Biochemist: What surface of the target does this antibody Fv cover?

Structural biologist: It covers a patch of loops and helices on a DUF6922 domain-containing protein from Bacteroidota, where aromatic side chains lie among acidic and basic ones. Everything said here about structures and binding outcomes comes from computation, not measurement.

Biochemist: Here is the target: MKANITVNDFSKHLFWDVDLDRFDLQKHKVQLIHKVLEYGKIEDWNLIKACYGMETIKEVCLNLRSLDPVALSFVATLFKIDKKEFRYYRHKQSVQNYWNS

And the starting binder: VH: QVQLVQSGAEVKKPGASVKVSCKAFGYTFTDYNIHWVRQAPGQGLEWVGWINPRNGKTNYAQKFQGRVTMTRDTSISTAYMELSRLRSDDTAVYYCARKDYEDPENDIWGQGTMVTVSS VL: DIQMTQSPSSVSASVGDRVTIACRASESVGTSLNWYQQRPGKAPQLLIQAAINLGSGVPSRFSGSGSGTDFTLTINSLQPEDFATYYCQQRIGPPVTFGGGTKLEIK

Folding the sequences together gives this model.
């Protein structure tokens, strides 16, 4: 549960525009999980699994405001969740319905 | 109210340097990176780089590496961009912008500074 | 560097029209793409963040779509204040790059 993982263990490209001195793995877990899912390497995925656990990752993914369709498909398959349960999917449908009415 | 106010227009000769200032108001200056973006007349937007005002770290576009220096003075909440060895194709409006990749309300731009490089 | 290609470079349209602007990245940027609106003589203003999320105070007639390499900005029922230049911007990594812009002119 308590991991010896630090921000420096992750791929450096994930933090090109981030102040590392102010980055907190717990406070900024949503942002880190999102970046790893869209731009991370497999090693980074393994790190967020070890750092946060699968249940936390699942909860974060369900509530993301945006997520790449490939990443969405990956997590929907991994967690065995219908894509319509994701906040991003519901938002996309709402915008479509507005313009189609 | 949050705003960024830039220094006035500059006219320079080729080979000279220019230093544009960007003063922050209404927020804690050291909490957000300052980006610099330029726009040649009638052209699109081109990113120059950013500075972290808290620690002074910078990231420059490779095109400007070696000619641009970004600094800040935290005592007066001001960022600076200096571009050296000016050429006529450096003629542009230079913008500073406060950006946060996580919050669109943190996207605040200065009014721009016209830099004209001519013989 | 990731190159961003916008099309069309300009479009003439009337108030009430629907306009679609395309942006293509030379490699995947995930959803890390913003749209900016720039009125003449003014600084750019954020319109859409992360491909689809409207910026604060942005009218609902604006919408964004896409991920990876292909993105679209759509403006439904054009208003007089919408005649401006629009830029896409990727932020997945340095350098930040912008599309060449799309100038939307009144017909």
């Amino acid at each position: 549960m308590k991991a010896n993982i630090t921000v420096n263990d992750f791929s450096k490209h994930l933090f090109w525009d981030v102040d590392l001195d102010r980055f907190d793995l717990q406070k900024h877990k949503v942002q880190l999980i999102h970046k790893v899912l869209e731009y991370g390497k497999i090693e980074d995925w393994n790190l967020i699994k070890a750092c946060y656990g699968m249940e936390t990752i699942k909860e974060v993914c369900l509530n993301l405001r945006s997520l790449d369709p490939v990443a969405l498909s990956f997590v929907a398959t991994l967690f065995k969740i219908d894509k319509k349960e994701f906040r991003y999917y519901r938002h996309k449908q709402s915008v479509q319905n507005y313009w189609n009415s | 109210q949050v705003q960024l106010v830039q220094s006035g227009a500059e006219v320079k000769k080729p080979g000279a340097s220019v230093k544009v200032s960007c003063k922050a108001f209404g927020y804690t200056f050291t909490d957000y990176n300052i980006h610099w973006v330029r726009q040649a007349p009638g052209q699109g937007l081109e990113w120059v780089g950013w500075i972290n005002p808290r620690n002074g770290k910078t990231n420059y576009a490779q095109k400007f590496q070696g000619r641009v220096t970004m600094t800040r003075d935290t005592s007066i909440s001001t960022a600076y961009m200096e571009l050296s060895r000016l050429r006529s194709d450096d003629t542009a409006v230079y913008y500073c912008a406060r950006k946060d990749y996580e919050d669109p309300e943190n996207d605040i731009w200065g009014q721009g500074t016209m830099v004209t490089v001519s013989s | 560097d990731i190159q961003m290609t916008q099309s069309p470079s300009s479009v003439s349209a009337s108030v009430g029209d629907r306009v679609t602007i395309a942006c293509r990245a030379s490699e995947s940027v995930g959803t890390s793409l913003n749209w900016y609106q720039q009125r003449p003589g003014k600084a750019p203003q954020l319109l859409i963040q992360a491909a689809i999320n409207l910026g604060s105070g942005v009218p609902s007639r604006f919408s964004g779509s896409g991920s990876g390499t292909d993105f679209t900005l759509t403006i439904n029922s054009l208003q007089p204040e919408d005649f401006a230049t629009y830029y896409c911007q990727q932020r997945i990594g340095p350098p930040v790059t912008f599309g060449g812009g799309t100038k939307l002119e009144i017909k």

How do we refer to residues?

Structural biologist: HC and LC mark the binder's heavy and light chains, each numbered sequentially; residues without a chain label are the target's. Each design is made from, and compared with, the best so far, called the incumbent.

Biochemist: What does HC Y101K do in CDR-H3?

Structural biologist: It ranks worse, so the start remains the incumbent. The tyrosine lies against target D17, V18 and K35. The lysine design cannot be placed reliably, so I can only infer that a flexible, charged chain is a poor replacement for the ring.

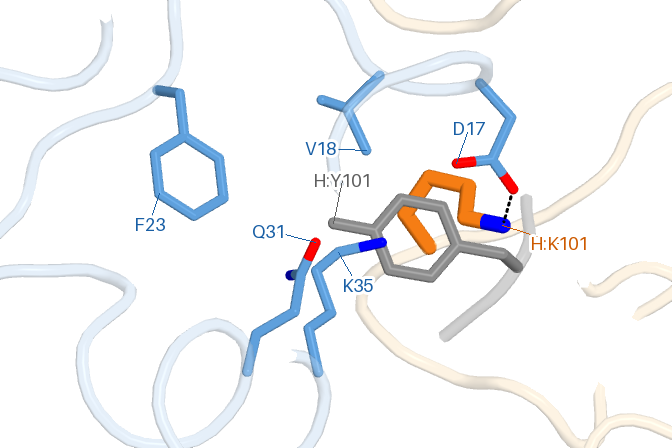
HC Y101K near target D17, V18 and K35, with the old side chain gray, the new one orange and target residues blue. Dashes in these pictures mark polar contacts in a single prediction; only those that persist from model to model count as bonds in the text.

Biochemist: And HC Y101H with LC N53Q and LC P94M?

Structural biologist: Predicted affinity decreases sharply. Besides the tyrosine's packing, this puts at risk LC N53 against R65 and LC P94 against W16. The new arrangement is too uncertain to describe, and no single substitution can be blamed.

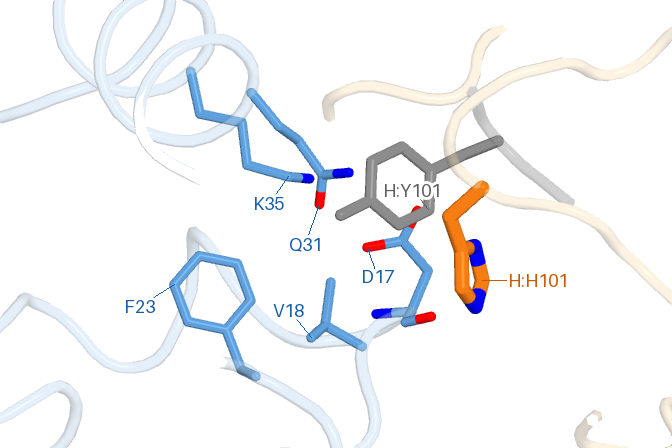
HC Y101H beside target D17, V18 and K35.

Biochemist: What about HC Y101F?

Structural biologist: This ranks better and becomes the incumbent. The ring keeps V18 but exchanges D17 and K35 for F23, H28 and Q31, while HC E105 gains a salt bridge to R65. Without its hydroxyl, the ring probably settles more easily beside the nonpolar V18 and F23.

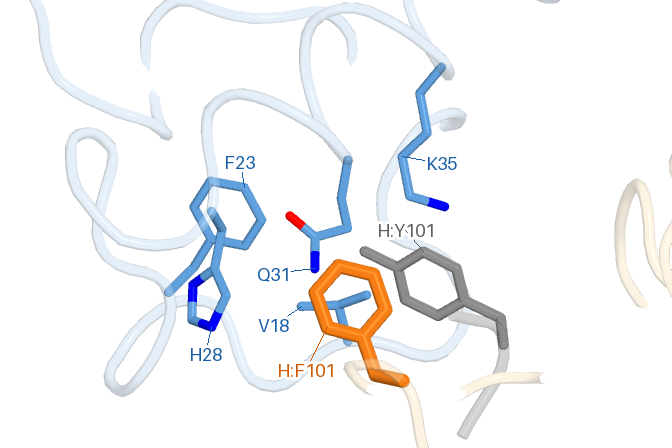
HC Y101F among target V18, F23, H28, Q31 and K35, with the old binder superposed on the new pose.

Biochemist: How do LC G30P and LC I92R fare together?

Structural biologist: The modelled interface improves greatly, and both carry forward. In CDR-L1, glycine has no lasting contact, whereas proline rests against E38, Y39 and D68; LC V29 and LC S32 also gain hydrogen bonds to Y39. In CDR-L3, arginine keeps isoleucine's backbone hydrogen bond to W16 and its packing against Y39. Proline may add surface and stiffen its loop, though this pair cannot separate the effects.

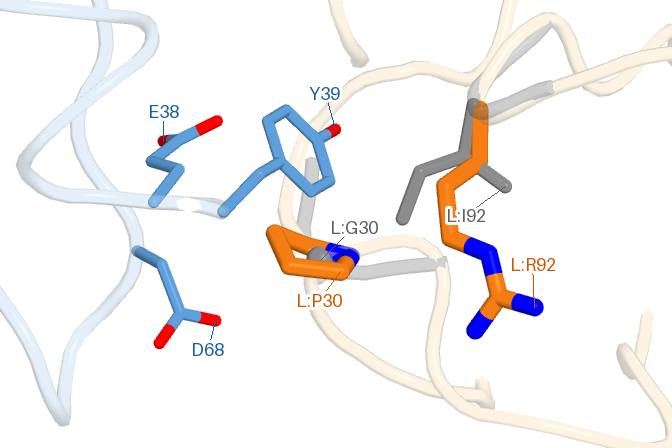
LC G30P and LC I92R with target E38, Y39 and D68.

Biochemist: What happens with HC N55K and LC R91N?

Structural biologist: The ranking is essentially unchanged, and the incumbent stays. In CDR-H2, an asparagine that grazes D19 becomes a lysine paired with D21, but HC R54 loses its own bridge to D21. LC R91N gives up a salt bridge to D17 and packing against W16, keeping its backbone bond to W16.

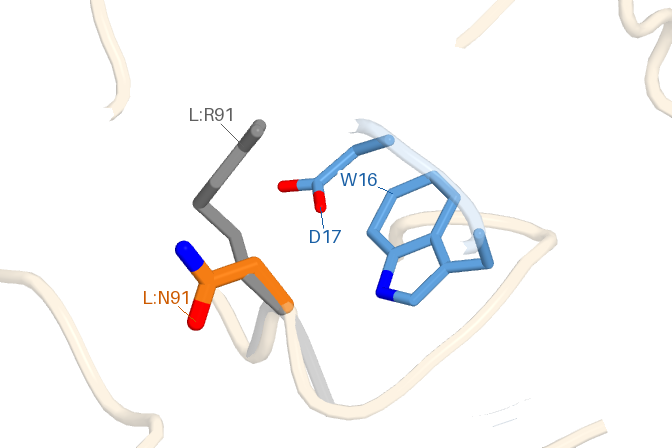
LC R91N beside target W16 and D17.

Biochemist: And HC R54H with HC E102V?

Structural biologist: That is a poorer predicted binder. Histidine still touches R22 but loses arginine's salt bridges to D19 and D21. Valine only brushes H28 and Q31, where glutamate pairs with K27 and hydrogen-bonds to H28. Both substitutions remove complementary charge, so either could be responsible.

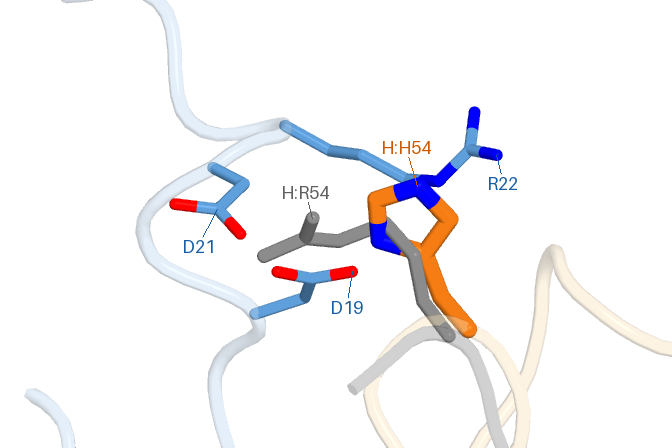
HC R54H with target D19, D21 and R22.

Biochemist: What about HC N33E, HC N52K and LC G93L?

Structural biologist: Together they are expected to hurt. HC N33 hydrogen-bonds to the backbone of D17; glutamate makes little contact and brings negative charge near an acidic loop, plausibly a cost. HC N52K trades a hydrogen bond to D19 for one to the V18 backbone. LC position 93 hardly meets W16 either way.

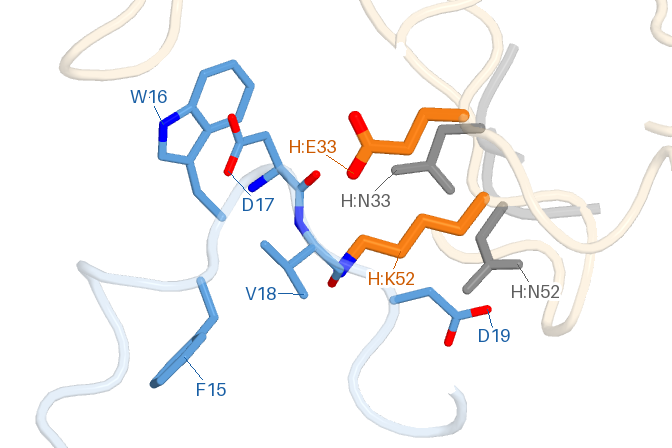
HC N33E and HC N52K along target residues F15 to D19.

Biochemist: What does LC R91N do alone?

Structural biologist: Predicted affinity stays about level, and the incumbent is kept. The backbone bond to W16 again survives, while the packing against it and the D17 salt bridge go. That bridge seems to add little, perhaps because pairing charges also means stripping water from them.

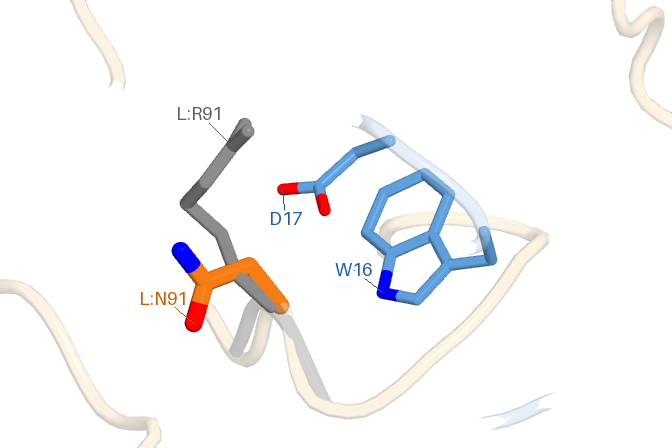
The single substitution LC R91N near target W16 and D17.

Biochemist: How about LC N53W, LC R91H and LC V96L?

Structural biologist: The modelled interface deteriorates. In CDR-L2, tryptophan keeps asparagine's contact with R65, bonds to its backbone and reaches target H91. Leucine, like valine, lies against W16. Histidine, however, loses the W16 backbone bond and the D17 bridge, and HC D31 and HC N33 lose hydrogen bonds too. These losses may outweigh the tryptophan's new contacts.

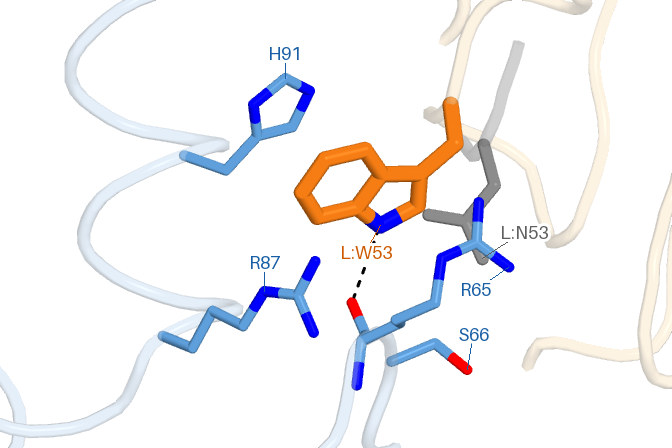
LC N53W among target R65, S66, R87 and H91.

Biochemist: And LC P30N with LC S32L?

Structural biologist: This design ranks far worse. Asparagine touches E38 and bonds to its backbone, but lacks proline's packing against Y39 and D68. Leucine touches Y39 without serine's hydrogen bonds, and LC V29 loses its bond to Y39 as well. The pair probably disturbs the fit of CDR-L1 around that tyrosine.

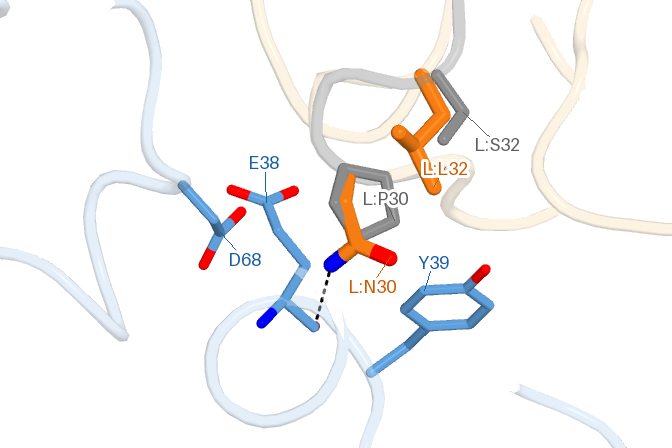
LC P30N and LC S32L with target E38, Y39 and D68.

Biochemist: What comes of HC E105Y and LC I52L?

Structural biologist: They rank about the same as the incumbent and are not kept. Tyrosine replaces the salt bridge to R65 with a hydrogen bond and packing, possibly a fair exchange. Leucine retains Y88 but loses isoleucine's contacts with target S66 and H91.

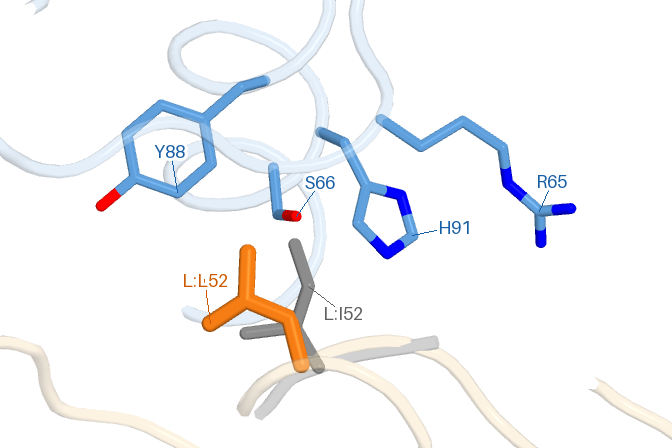
LC I52L near target R65, S66, Y88 and H91.

Biochemist: What about LC N53E, LC R91G and LC R92G?

Structural biologist: Predicted affinity decreases. Glutamate stays against R65 and adds a hydrogen bond to S66. But LC G91 scarcely reaches W16 or D17, and LC G92 keeps its backbone bond to W16 while losing Y39. Adjacent glycines may leave CDR-L3 too flexible and underpacked.

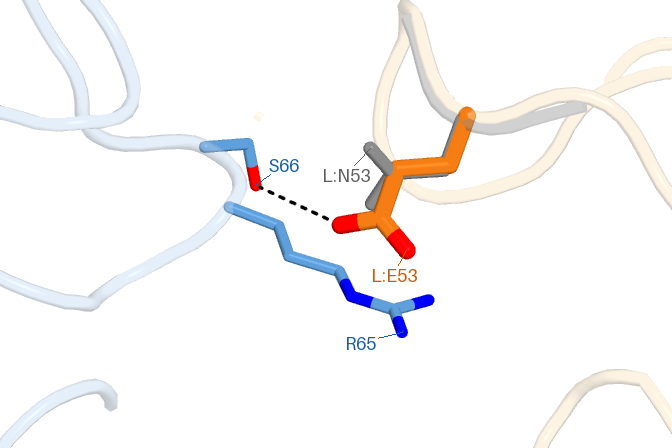
LC N53E beside target R65 and S66.

Biochemist: And HC N55K, LC R91N and LC R92I?

Structural biologist: This is a better predicted binder, and all three enter the incumbent. Lysine again pairs with D21, and asparagine keeps the W16 backbone bond. Those two together were neutral, which points to the return of isoleucine at LC 92, at least in this background. It meets W16 and Y39 just as arginine does, so its contacts don't explain the gain; a compact nonpolar side chain may simply suit Y39.

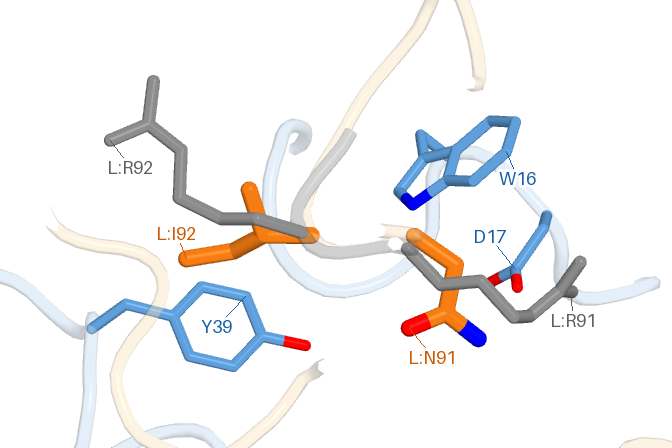
LC R92I and LC R91N with target W16, D17 and Y39.

Biochemist: What does HC F101N do?

Structural biologist: The modelled interface deteriorates severely. Phenylalanine nestles against V18, R22, F23 and H28, with a backbone bond to Q31; asparagine offers only a hydrogen bond to D17. Neighbouring HC E102 also loses its bridges to R22 and K27, suggesting that the ring helps position CDR-H3.

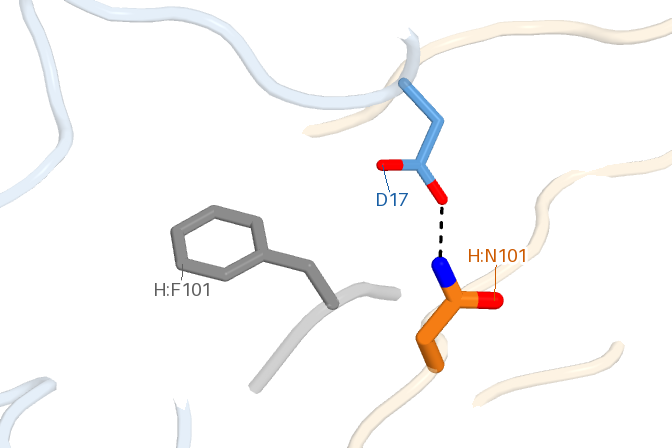
HC F101N near target D17, with the old binder superposed on the new pose.

Biochemist: And LC P94D?

Structural biologist: It is expected to hurt, so proline stays. Both residues touch W16, while HC R54 and HC F101 lose their packing against R22. The local contact doesn't explain the result, but aspartate puts a charge beside an aromatic surface and removes proline's backbone restraint, either of which could matter.

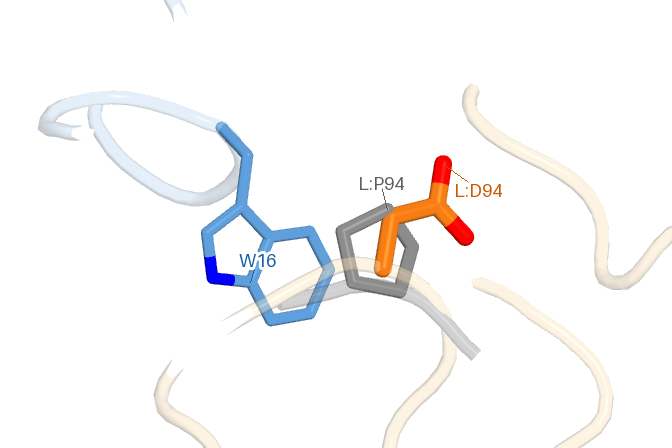
LC P94D beside target W16.

Biochemist: Which design is best overall?

Structural biologist: The one carrying HC N55K, HC Y101F, LC G30P and LC R91N. It ranks far better than the start, with a confidently predicted interface. Its sequence is: VH: QVQLVQSGAEVKKPGASVKVSCKAFGYTFTDYNIHWVRQAPGQGLEWVGWINPRKGKTNYAQKFQGRVTMTRDTSISTAYMELSRLRSDDTAVYYCARKDFEDPENDIWGQGTMVTVSS VL: DIQMTQSPSSVSASVGDRVTIACRASESVPTSLNWYQQRPGKAPQLLIQAAINLGSGVPSRFSGSGSGTDFTLTINSLQPEDFATYYCQQNIGPPVTFGGGTKLEIK

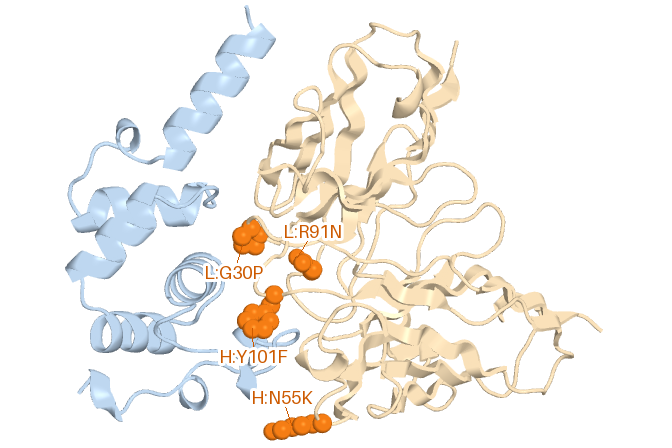
The whole final complex, with the target pale blue, the binder pale orange and side chains that differ from the start as orange spheres.

Biochemist: So what does this target want from a binder?

Structural biologist: The predictions favor phenylalanine at HC 101, against V18, F23 and H28, over tyrosine, lysine or asparagine. Around E38 and Y39 they favor proline at LC 30 together with small polar residues at LC 31 and LC 32, and isoleucine at LC 92. Target W16 is held by HC W47, HC W50, LC P94 and LC V96, plus backbone bonds from LC 91 and LC 92; either arginine or asparagine serves at LC 91.

The preferred polar pattern has asparagines at HC 33 and HC 52, basic residues at HC 54 and HC 55 facing D19 and D21, and glutamate at HC 102 facing R22 and K27, though that evidence comes from combined substitutions. The predictions argue against stripping those charges, disturbing CDR-L1 around Y39, filling CDR-L3 with glycines, or placing aspartate at LC 94 beside W16.